# Nanobody design review: a bacterial ASCH domain-containing protein

The starting design is a 115-residue nanobody (VHH) that meets a bacterial ASCH domain-containing protein with both its loops and its framework. All structures and outcomes here are predicted by computation, and none has been measured.

Target sequence: MKQATSPSVWWFEKNKEELPKVGDIAIVTDWNGNPKAIIRTTKVEIVKYKDITPEYAQLEGEGNKTLEYWKKVHWDYYTEEMNKFGEKPNEEMKIVCEYFETIW

Starting nanobody, numbered sequentially rather than by an antibody scheme: QVQLQESGGGLVQPGGSLRLSCAASGSIFVILSNGWYRQPPGKQREWVATIKSSGSTRYADSVKGRFAISRDNAKNTVYLQMNDLKPEDTAVYYCNARDLGGPSWGQGTQVTVSS

Folding the sequences together gives this model.
């Protein structure tokens, strides 16, 4: 059901990690290493936190699927991560809206 | 949630080697990337190395050529091979795993390089 994930650009910069690309493939496994699904990145958009839309929140599909829930959960998540490095989130921070589909 | 446990830390002399392990457990769908970080005494946590699910690796300049990150997918374990250790490498080392739900962190393992 989850069709998107929303890491911050900050995370990729902090890790010196390249942003996800359309066409990236990942294999979902259980704890025994048995493949359970394959996902493919279908779209990547950079959107400011303040500009995240209710439609995107619904697509990501967590909790009650509202923008209010999305913002609460993600603000707490970014705060916790950034605080480990002595930094704080802000409304202008860039979010990587990473879309994917299950292809098998 | 993914649960992570580091091991392999300890006391080592300058020039020595250690291999850190980061074992993942719990219910997971996919690990998109794994990373190692460290927190030196009195300093903020800093990035050390990343491995993507593709196998692509990246390293902080301060450890290039001395450290190697790798992953054993069958064991859900990520390793950090640390060679030619220096006193400046002394820190608590943390691993993380980023999956679709975001990063998870281990509790840390102490590495002390003492001359």
């Amino acid at each position: 059901m989850k069709q998107a994930t929303s890491p911050s650009v900050w995370w990729f910069e902090k890790n010196k990690e390249e942003l996800p690309k359309v066409g990236d493939i990942a294999i979902v496994t259980d704890w025994n290493g048995n493949p359970k699904a394959i996902i493919r990145t279908t779209k990547v958009e950079i959107v400011k936190y303040k500009d995240i839309t209710p439609e995107y929140a619904q697509l990501e599909g967590e909790g009650n699927k509202t923008l209010e829930y999305w913002k609460k959960v993600h603000w707490d998540y970014y705060t916790e991560e950034m605080n480990k490095f002595g930094e704080k989130p802000n409304e202008e921070m860039k979010i990587v809206c990473e879309y994917f589909e299950t292809i098998w | 949630q993914v649960q992570l446990q580091e091991s392999g830390g300890g006391l080592v002399q300058p020039g020595g080697s250690l291999r850190l392990s980061c074992a993942a457990s719990g219910s997971i769908f996919v690990i998109l990337s794994n990373g190692w970080y460290r927190q030196p005494p009195g300093k903020q946590r800093e990035w050390v190395a990343t491995i993507k699910s593709s196998g692509s690796t990246r390293y902080a300049d301060s450890v290039k050529g001395r450290f190697a990150i790798s992953r054993d997918n069958a064991k859900n374990t990520v390793y950090l091979q640390m060679n030619d250790l220096k006193p400046e490498d002394t820190a608590v080392y943390y691993c993380n795993a980023r999956d679709l739900g975001g990063p998870s962190w281990g509790q840390g393992t102490q590495v002390t390089v003492s001359s």

The binder's CDR1 lies along the target strand at A26 to V28, beside target W31. In CDR3, binder R98 forms a salt bridge with target E17, and binder L100 rests on target I39 and F100. Binder P103 and framework residues Y37, R45 and W105 cover a helical patch that includes target W11, Y77, E81 and F85.

## 1. Positions 58 and 101

Changing R to Y at position 58 and G to K at position 101 is predicted to be tolerated, with no real gain. In CDR2, the arginine lies against target K16, whereas the tyrosine only grazes K16 and E18. Neither CDR3 residue at 101 holds a lasting contact. The starting design remains the current lead.

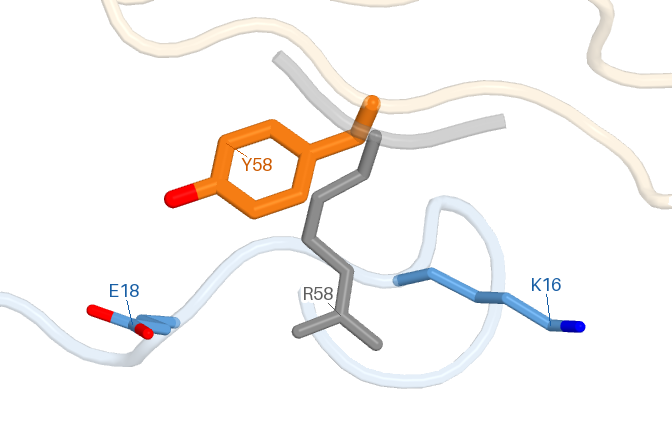
R to Y at position 58 near target K16 and E18, with the old side chain gray, the new one orange and target residues blue. Throughout, dashed lines are the polar contacts of just the one model drawn; the text follows the consensus of the predictions, so the two can differ.

## 2. Position 98

R to P at position 98 is expected to hurt. The arginine packs against target W11 and F12 and pairs with E17, while the proline variant cannot be placed reliably. Losing both reach and charge is a plausible cause, and proline may also strain CDR3. The lead is unchanged.

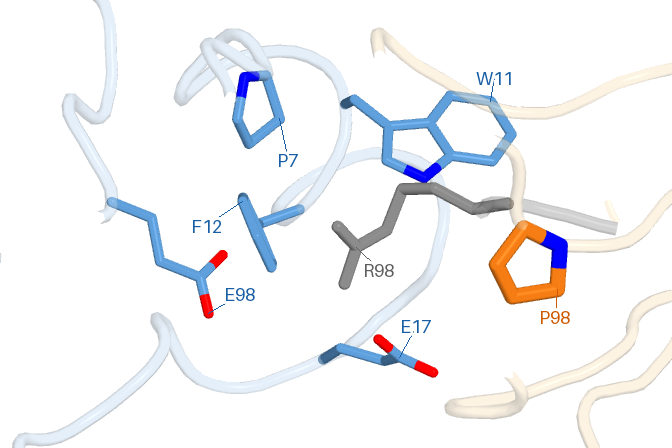
R to P at position 98, with target P7, W11, F12, E17 and E98.

## 3. Position 103

P to G at position 103 is expected to make little difference. Proline's packing on target W11, Y77 and E81 gives way to a backbone hydrogen bond to Y77, and binder L100 gains one to target K2. These may offset the lost packing. The mutation is not kept.

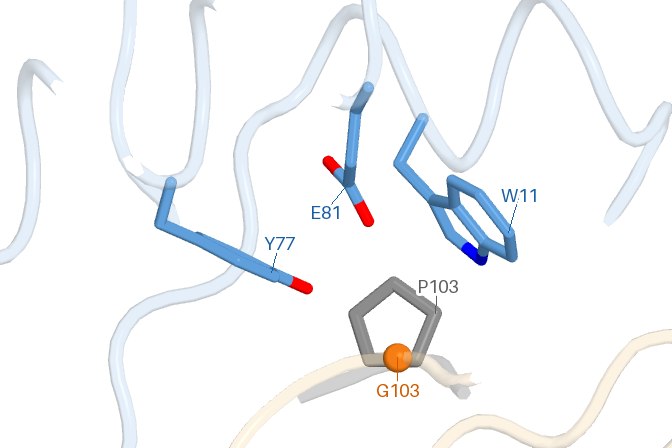
P to G at position 103, with target W11, Y77 and E81.

## 4. Position 28

I to D at position 28, in CDR1, is predicted to be advantageous. The isoleucine only brushes target V28, T29 and W31, and the aspartate has no stable partner, so direct contacts do not explain the gain. The binder shifts: its L4 and I31 meet target W31, and I31 bonds backbone to backbone with target T29, while its S33, T50 and R58 lose contacts. This variant becomes the current lead.

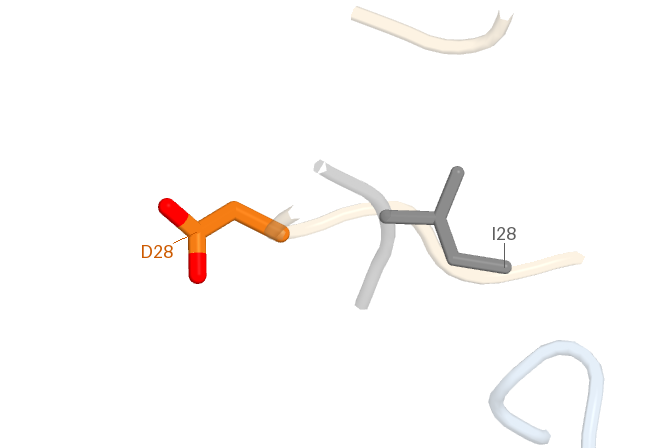
I to D at position 28, with the old binder laid onto the new pose and no target residue near enough to draw.

## 5. Positions 100 and 101

Together, L to Q at position 100 and G to N at position 101 are predicted to be damaging. Glutamine keeps the backbone bond to target T5 and adds one to K2, but loses leucine's packing on target F100. Asparagine, like glycine, makes only glancing contact, and the pose moves. A polar side chain may suit the aromatic surface poorly, though neither mutation is isolated. Both are dropped.

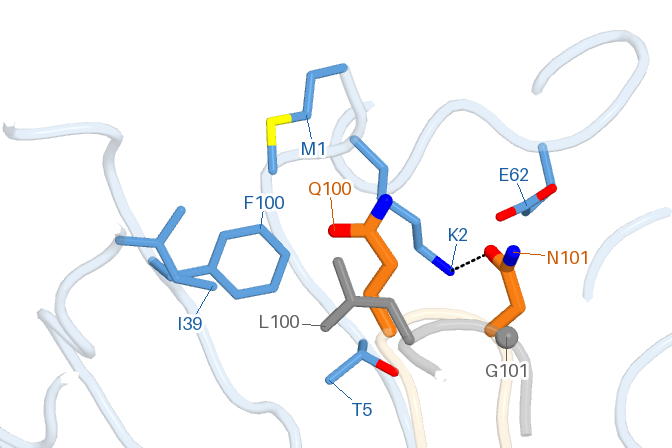
L to Q at position 100 and G to N at position 101, with target M1, K2, T5, I39, E62 and F100.

## 6. Positions 32 and 97

The variant with L to W at position 32 and A to W at position 97 is expected to hurt binding. Binder residue 32 moves from target V28 to T5, A26, I39 and E98, while residue 97 loses alanine's contact with target W31. The binder repositions, perhaps to accommodate the bulk, but either tryptophan could be responsible. The lead stands.

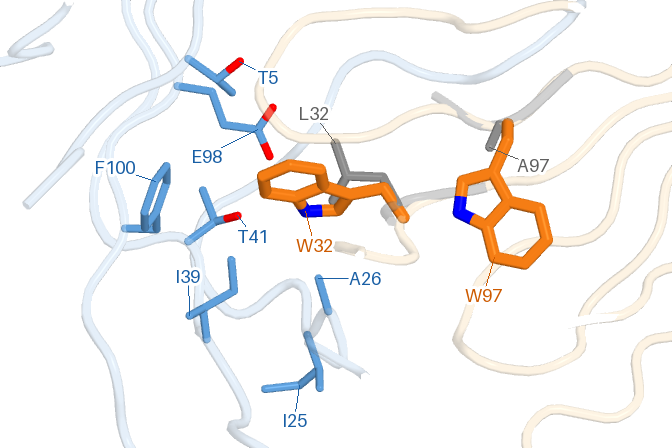
L to W at position 32 and A to W at position 97, with the old binder laid onto the new pose, and target T5, I25, A26, I39, T41, E98 and F100.

## 7. Position 98

R to G at position 98 is predicted to be severely damaging. In the current lead, arginine packs on target W11 and hydrogen-bonds to Y77; with glycine, no dependable pose emerges. Together with the proline result, this suggests that the long, polar-tipped side chain anchors CDR3. Arginine stays.

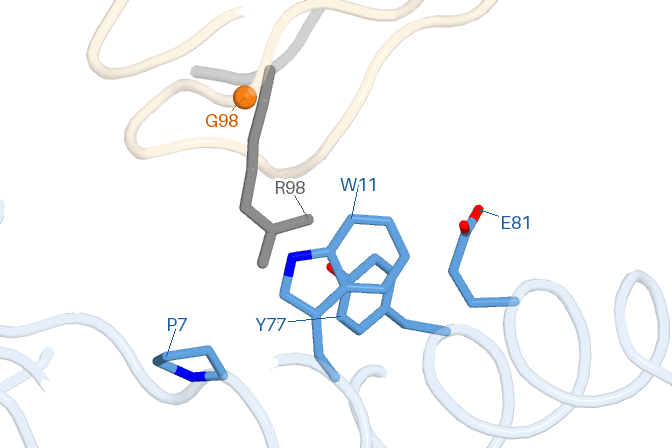
R to G at position 98, with target P7, W11, Y77 and E81.

## 8. Position 31

Replacing I with L at position 31 is expected to hurt. The isoleucine bonds through its backbone to target T29 and packs on W31, but the leucine merely skims A26 and I27. The pose shifts, and binder F29 takes over the T29 bond. The two side chains are equal in size, so shape probably matters. Isoleucine is retained.

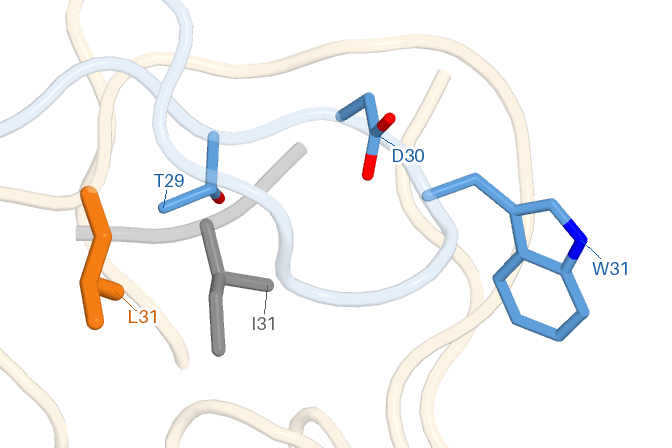
I to L at position 31, with target T29, D30 and W31.

## 9. Positions 30 and 31

Combining V to P at position 30 with I to E at position 31 is expected to hurt badly. In the lead, the valine lies on target V28 and K36, and the isoleucine engages T29 and W31. The variant has no trustworthy pose. Proline could distort the backbone, and glutamate puts charge near target D30, but their effects cannot be separated. Neither is kept.

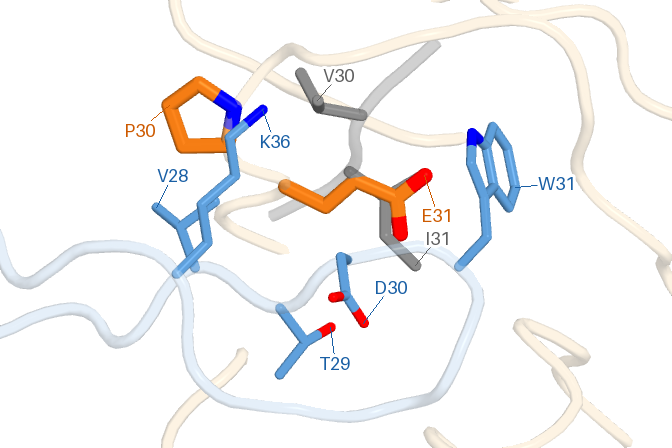
V to P at position 30 and I to E at position 31, with target V28, T29, D30, W31 and K36.

## 10. Positions 31 and 53

I to V at position 31, paired with S to G at position 53, is predicted to be damaging. Valine loses the contacts with target T29 and W31 and only grazes I27. Glycine gives up serine's hydrogen bond to the target I27 backbone and its packing on T29. The binder shifts, and either loss could contribute. The lead holds.

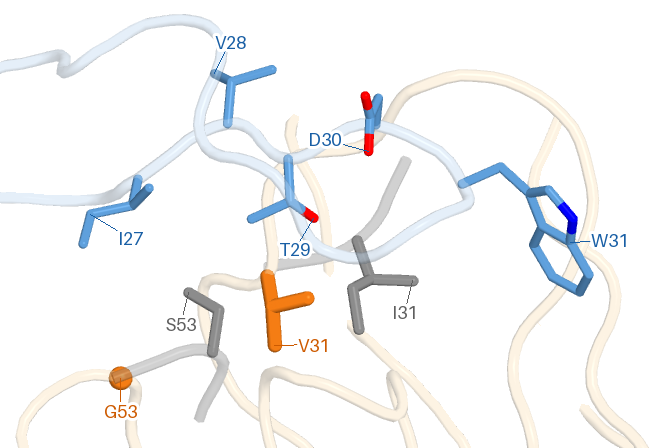
I to V at position 31 and S to G at position 53, with target I27, V28, T29, D30 and W31.

## 11. Positions 50 and 53

In CDR2, T to S at position 50 and S to N at position 53 are expected to help. Neither residue at 50 makes a steady contact. Asparagine preserves serine's contacts with target I27 and T29 and adds a hydrogen bond to T29, as does binder R71. The longer amide may suit this polar strand edge, although its share is not isolated. Both mutations enter the current lead.

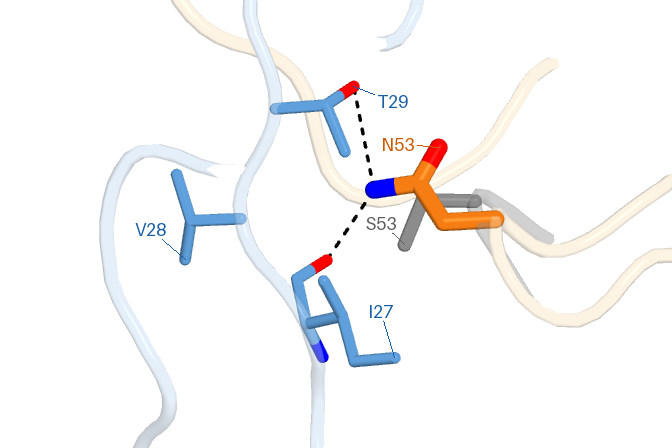
S to N at position 53, with target I27, V28 and T29.

## 12. Position 100

L to I at position 100 is predicted to be damaging. Isoleucine still touches target F100 and bonds through its backbone to T5, but its packing moves from K2 to T5, and it gains a backbone bond to K2. The pose also shifts. Branching nearer the backbone may fit less well, though the contacts give no clear cause. Leucine remains.

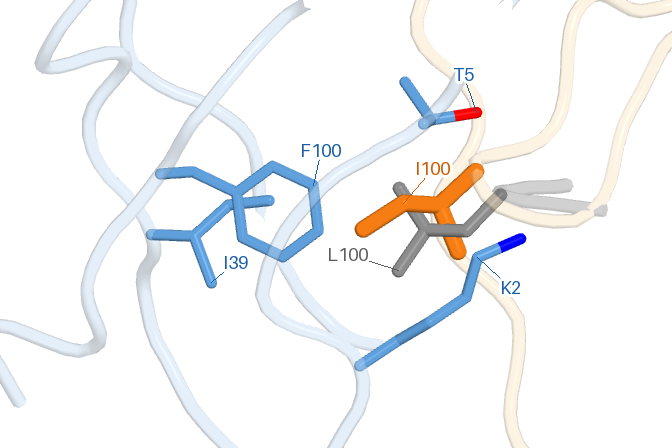
L to I at position 100, with target K2, T5, I39 and F100.

## 13. Positions 58 and 101

Making R to K at position 58 alongside G to D at position 101 is expected to hurt. In this lead, arginine bonds to the backbone of target N15 and K16 and forms a salt bridge with E17; lysine keeps only the K16 bond. Where glycine just brushes target Y77, aspartate pairs with K2 but sits near the like-charged E62. Either site could carry the cost, and the pair is set aside.

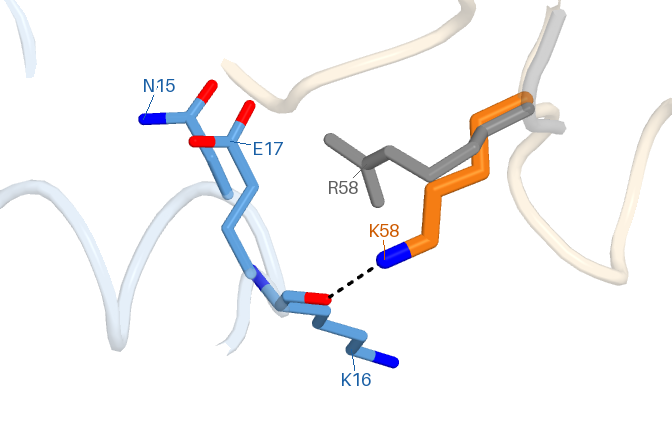
R to K at position 58, with target N15, K16 and E17.

## 14. Positions 101 and 103

G to D at position 101 with P to L at position 103 is predicted to be advantageous. Aspartate again forms a salt bridge with target K2, despite nearby E62. Leucine keeps proline's packing on target W11 and E81, though not Y77, and binder Y37 now reaches W11. Charge pairing and a better hydrophobic fit may both contribute. This becomes the current lead.

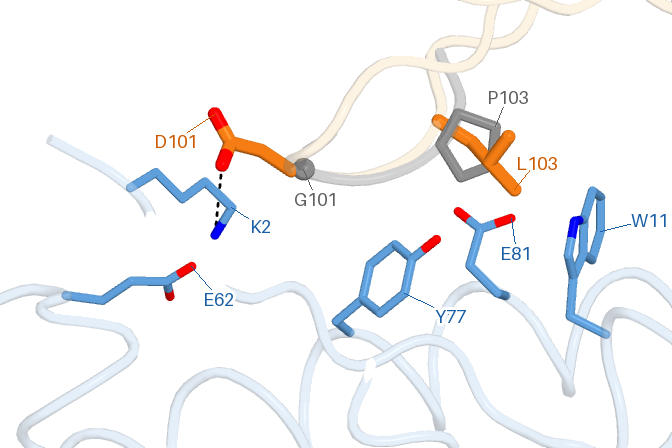
G to D at position 101 and P to L at position 103, with target K2, W11, E62, Y77 and E81.

## 15. Position 58

On its own, R to K at position 58 is predicted to be strongly damaging. Arginine's bond to the target N15 backbone and its packing on E17 give way to a backbone contact at K16, and binder W105 loses target W11. Charge alone evidently does not suffice. The broad guanidinium group probably matters in this pose, although tyrosine was tolerated in the starting design, where arginine only packed. Arginine is kept.

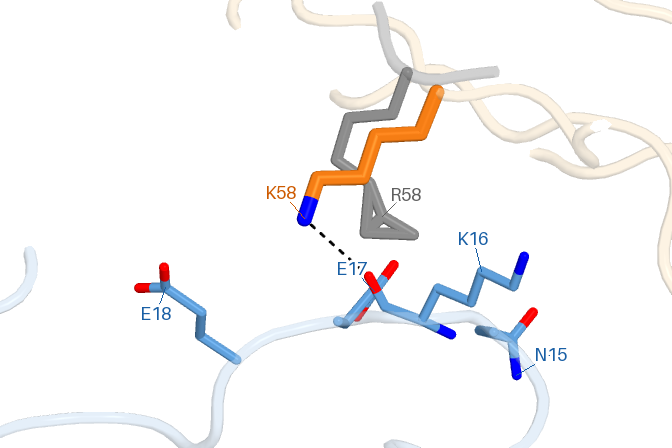
R to K at position 58, with target N15, K16, E17 and E18.

## 16. Position 100

Enlarging L to W at position 100 is expected to hurt. Tryptophan keeps leucine's contacts and also reaches target V28 and I39, while the binder moves away from target W31. The extra contact brings no predicted benefit. With glutamine and isoleucine also unfavorable, leucine's particular shape may fit best, and the lead keeps it.

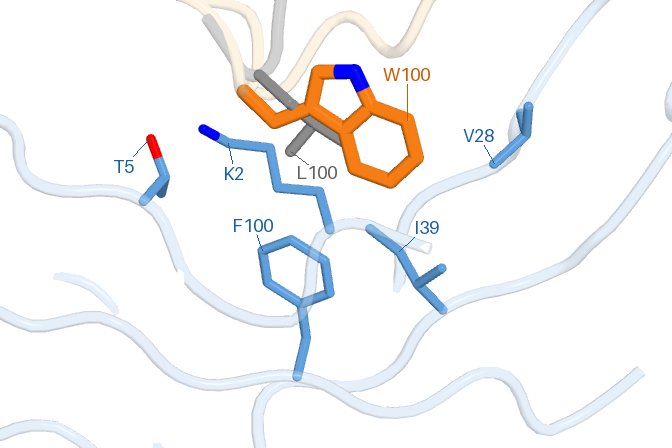
L to W at position 100, with target K2, T5, V28, I39 and F100.

## 17. Position 32

L to F at position 32 is expected to help. Leucine rests on target V28, whereas phenylalanine reaches the hydrophobic cluster of A26, I39 and F100. The pose shifts, giving binder D28 a salt bridge with target K36 and binder F29 a backbone bond with target T29, at the cost of contacts with target W31. Similar shifts accompany unfavorable variants, so the ring's fit is the likelier explanation. The mutation is adopted.

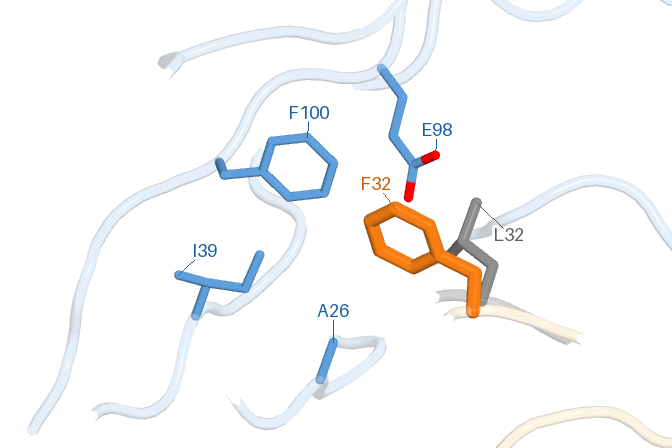
L to F at position 32, with the old binder laid onto the new pose, and target A26, I39, E98 and F100.

## What the predictions favor

Variant 17 is the best overall, with a confidently modelled interface and a large predicted improvement over the start. Its new residues are D28, F32, S50, N53, D101 and L103.

Final sequence: QVQLQESGGGLVQPGGSLRLSCAASGSDFVIFSNGWYRQPPGKQREWVASIKNSGSTRYADSVKGRFAISRDNAKNTVYLQMNDLKPEDTAVYYCNARDLDGLSWGQGTQVTVSS

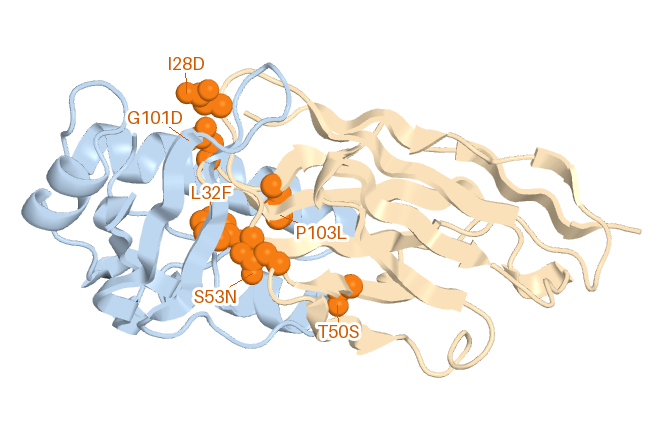
The final complex, with the target pale blue, the binder pale orange and side chains that differ from the start as orange spheres.

The predictions favor hydrophobic cover on two target surfaces. Around target A26, I39 and F100, they prefer phenylalanine at binder position 32 and leucine at 100. On the helical patch around target W11 and F85, binder Y37, L103 and W105 provide the packing, though glycine at 103 was tolerated earlier.

Polar contacts surround these surfaces. Arginine is favored at binder 98, where it finally pairs with target E17 and E98, and at binder 58, against the target backbone at N15 and K16. Aspartates at binder 28 and 101 meet target K36 and K2, and asparagine at binder 53 bonds to the target strand's backbone. Support for binder S50, N53, D101 and L103 comes only from paired mutations.

The predictions argue against proline or glycine at binder 98, lysine at 58, and replacing leucine at 100. They also favor keeping isoleucine at binder 31, although it has no steady contact in the final pose. Proline at 30 and tryptophans at 32 and 97 are suspect, but appear only in pairs. Above all, the models favor side chains of fitting shape, and matching charge or adding bulk is not enough.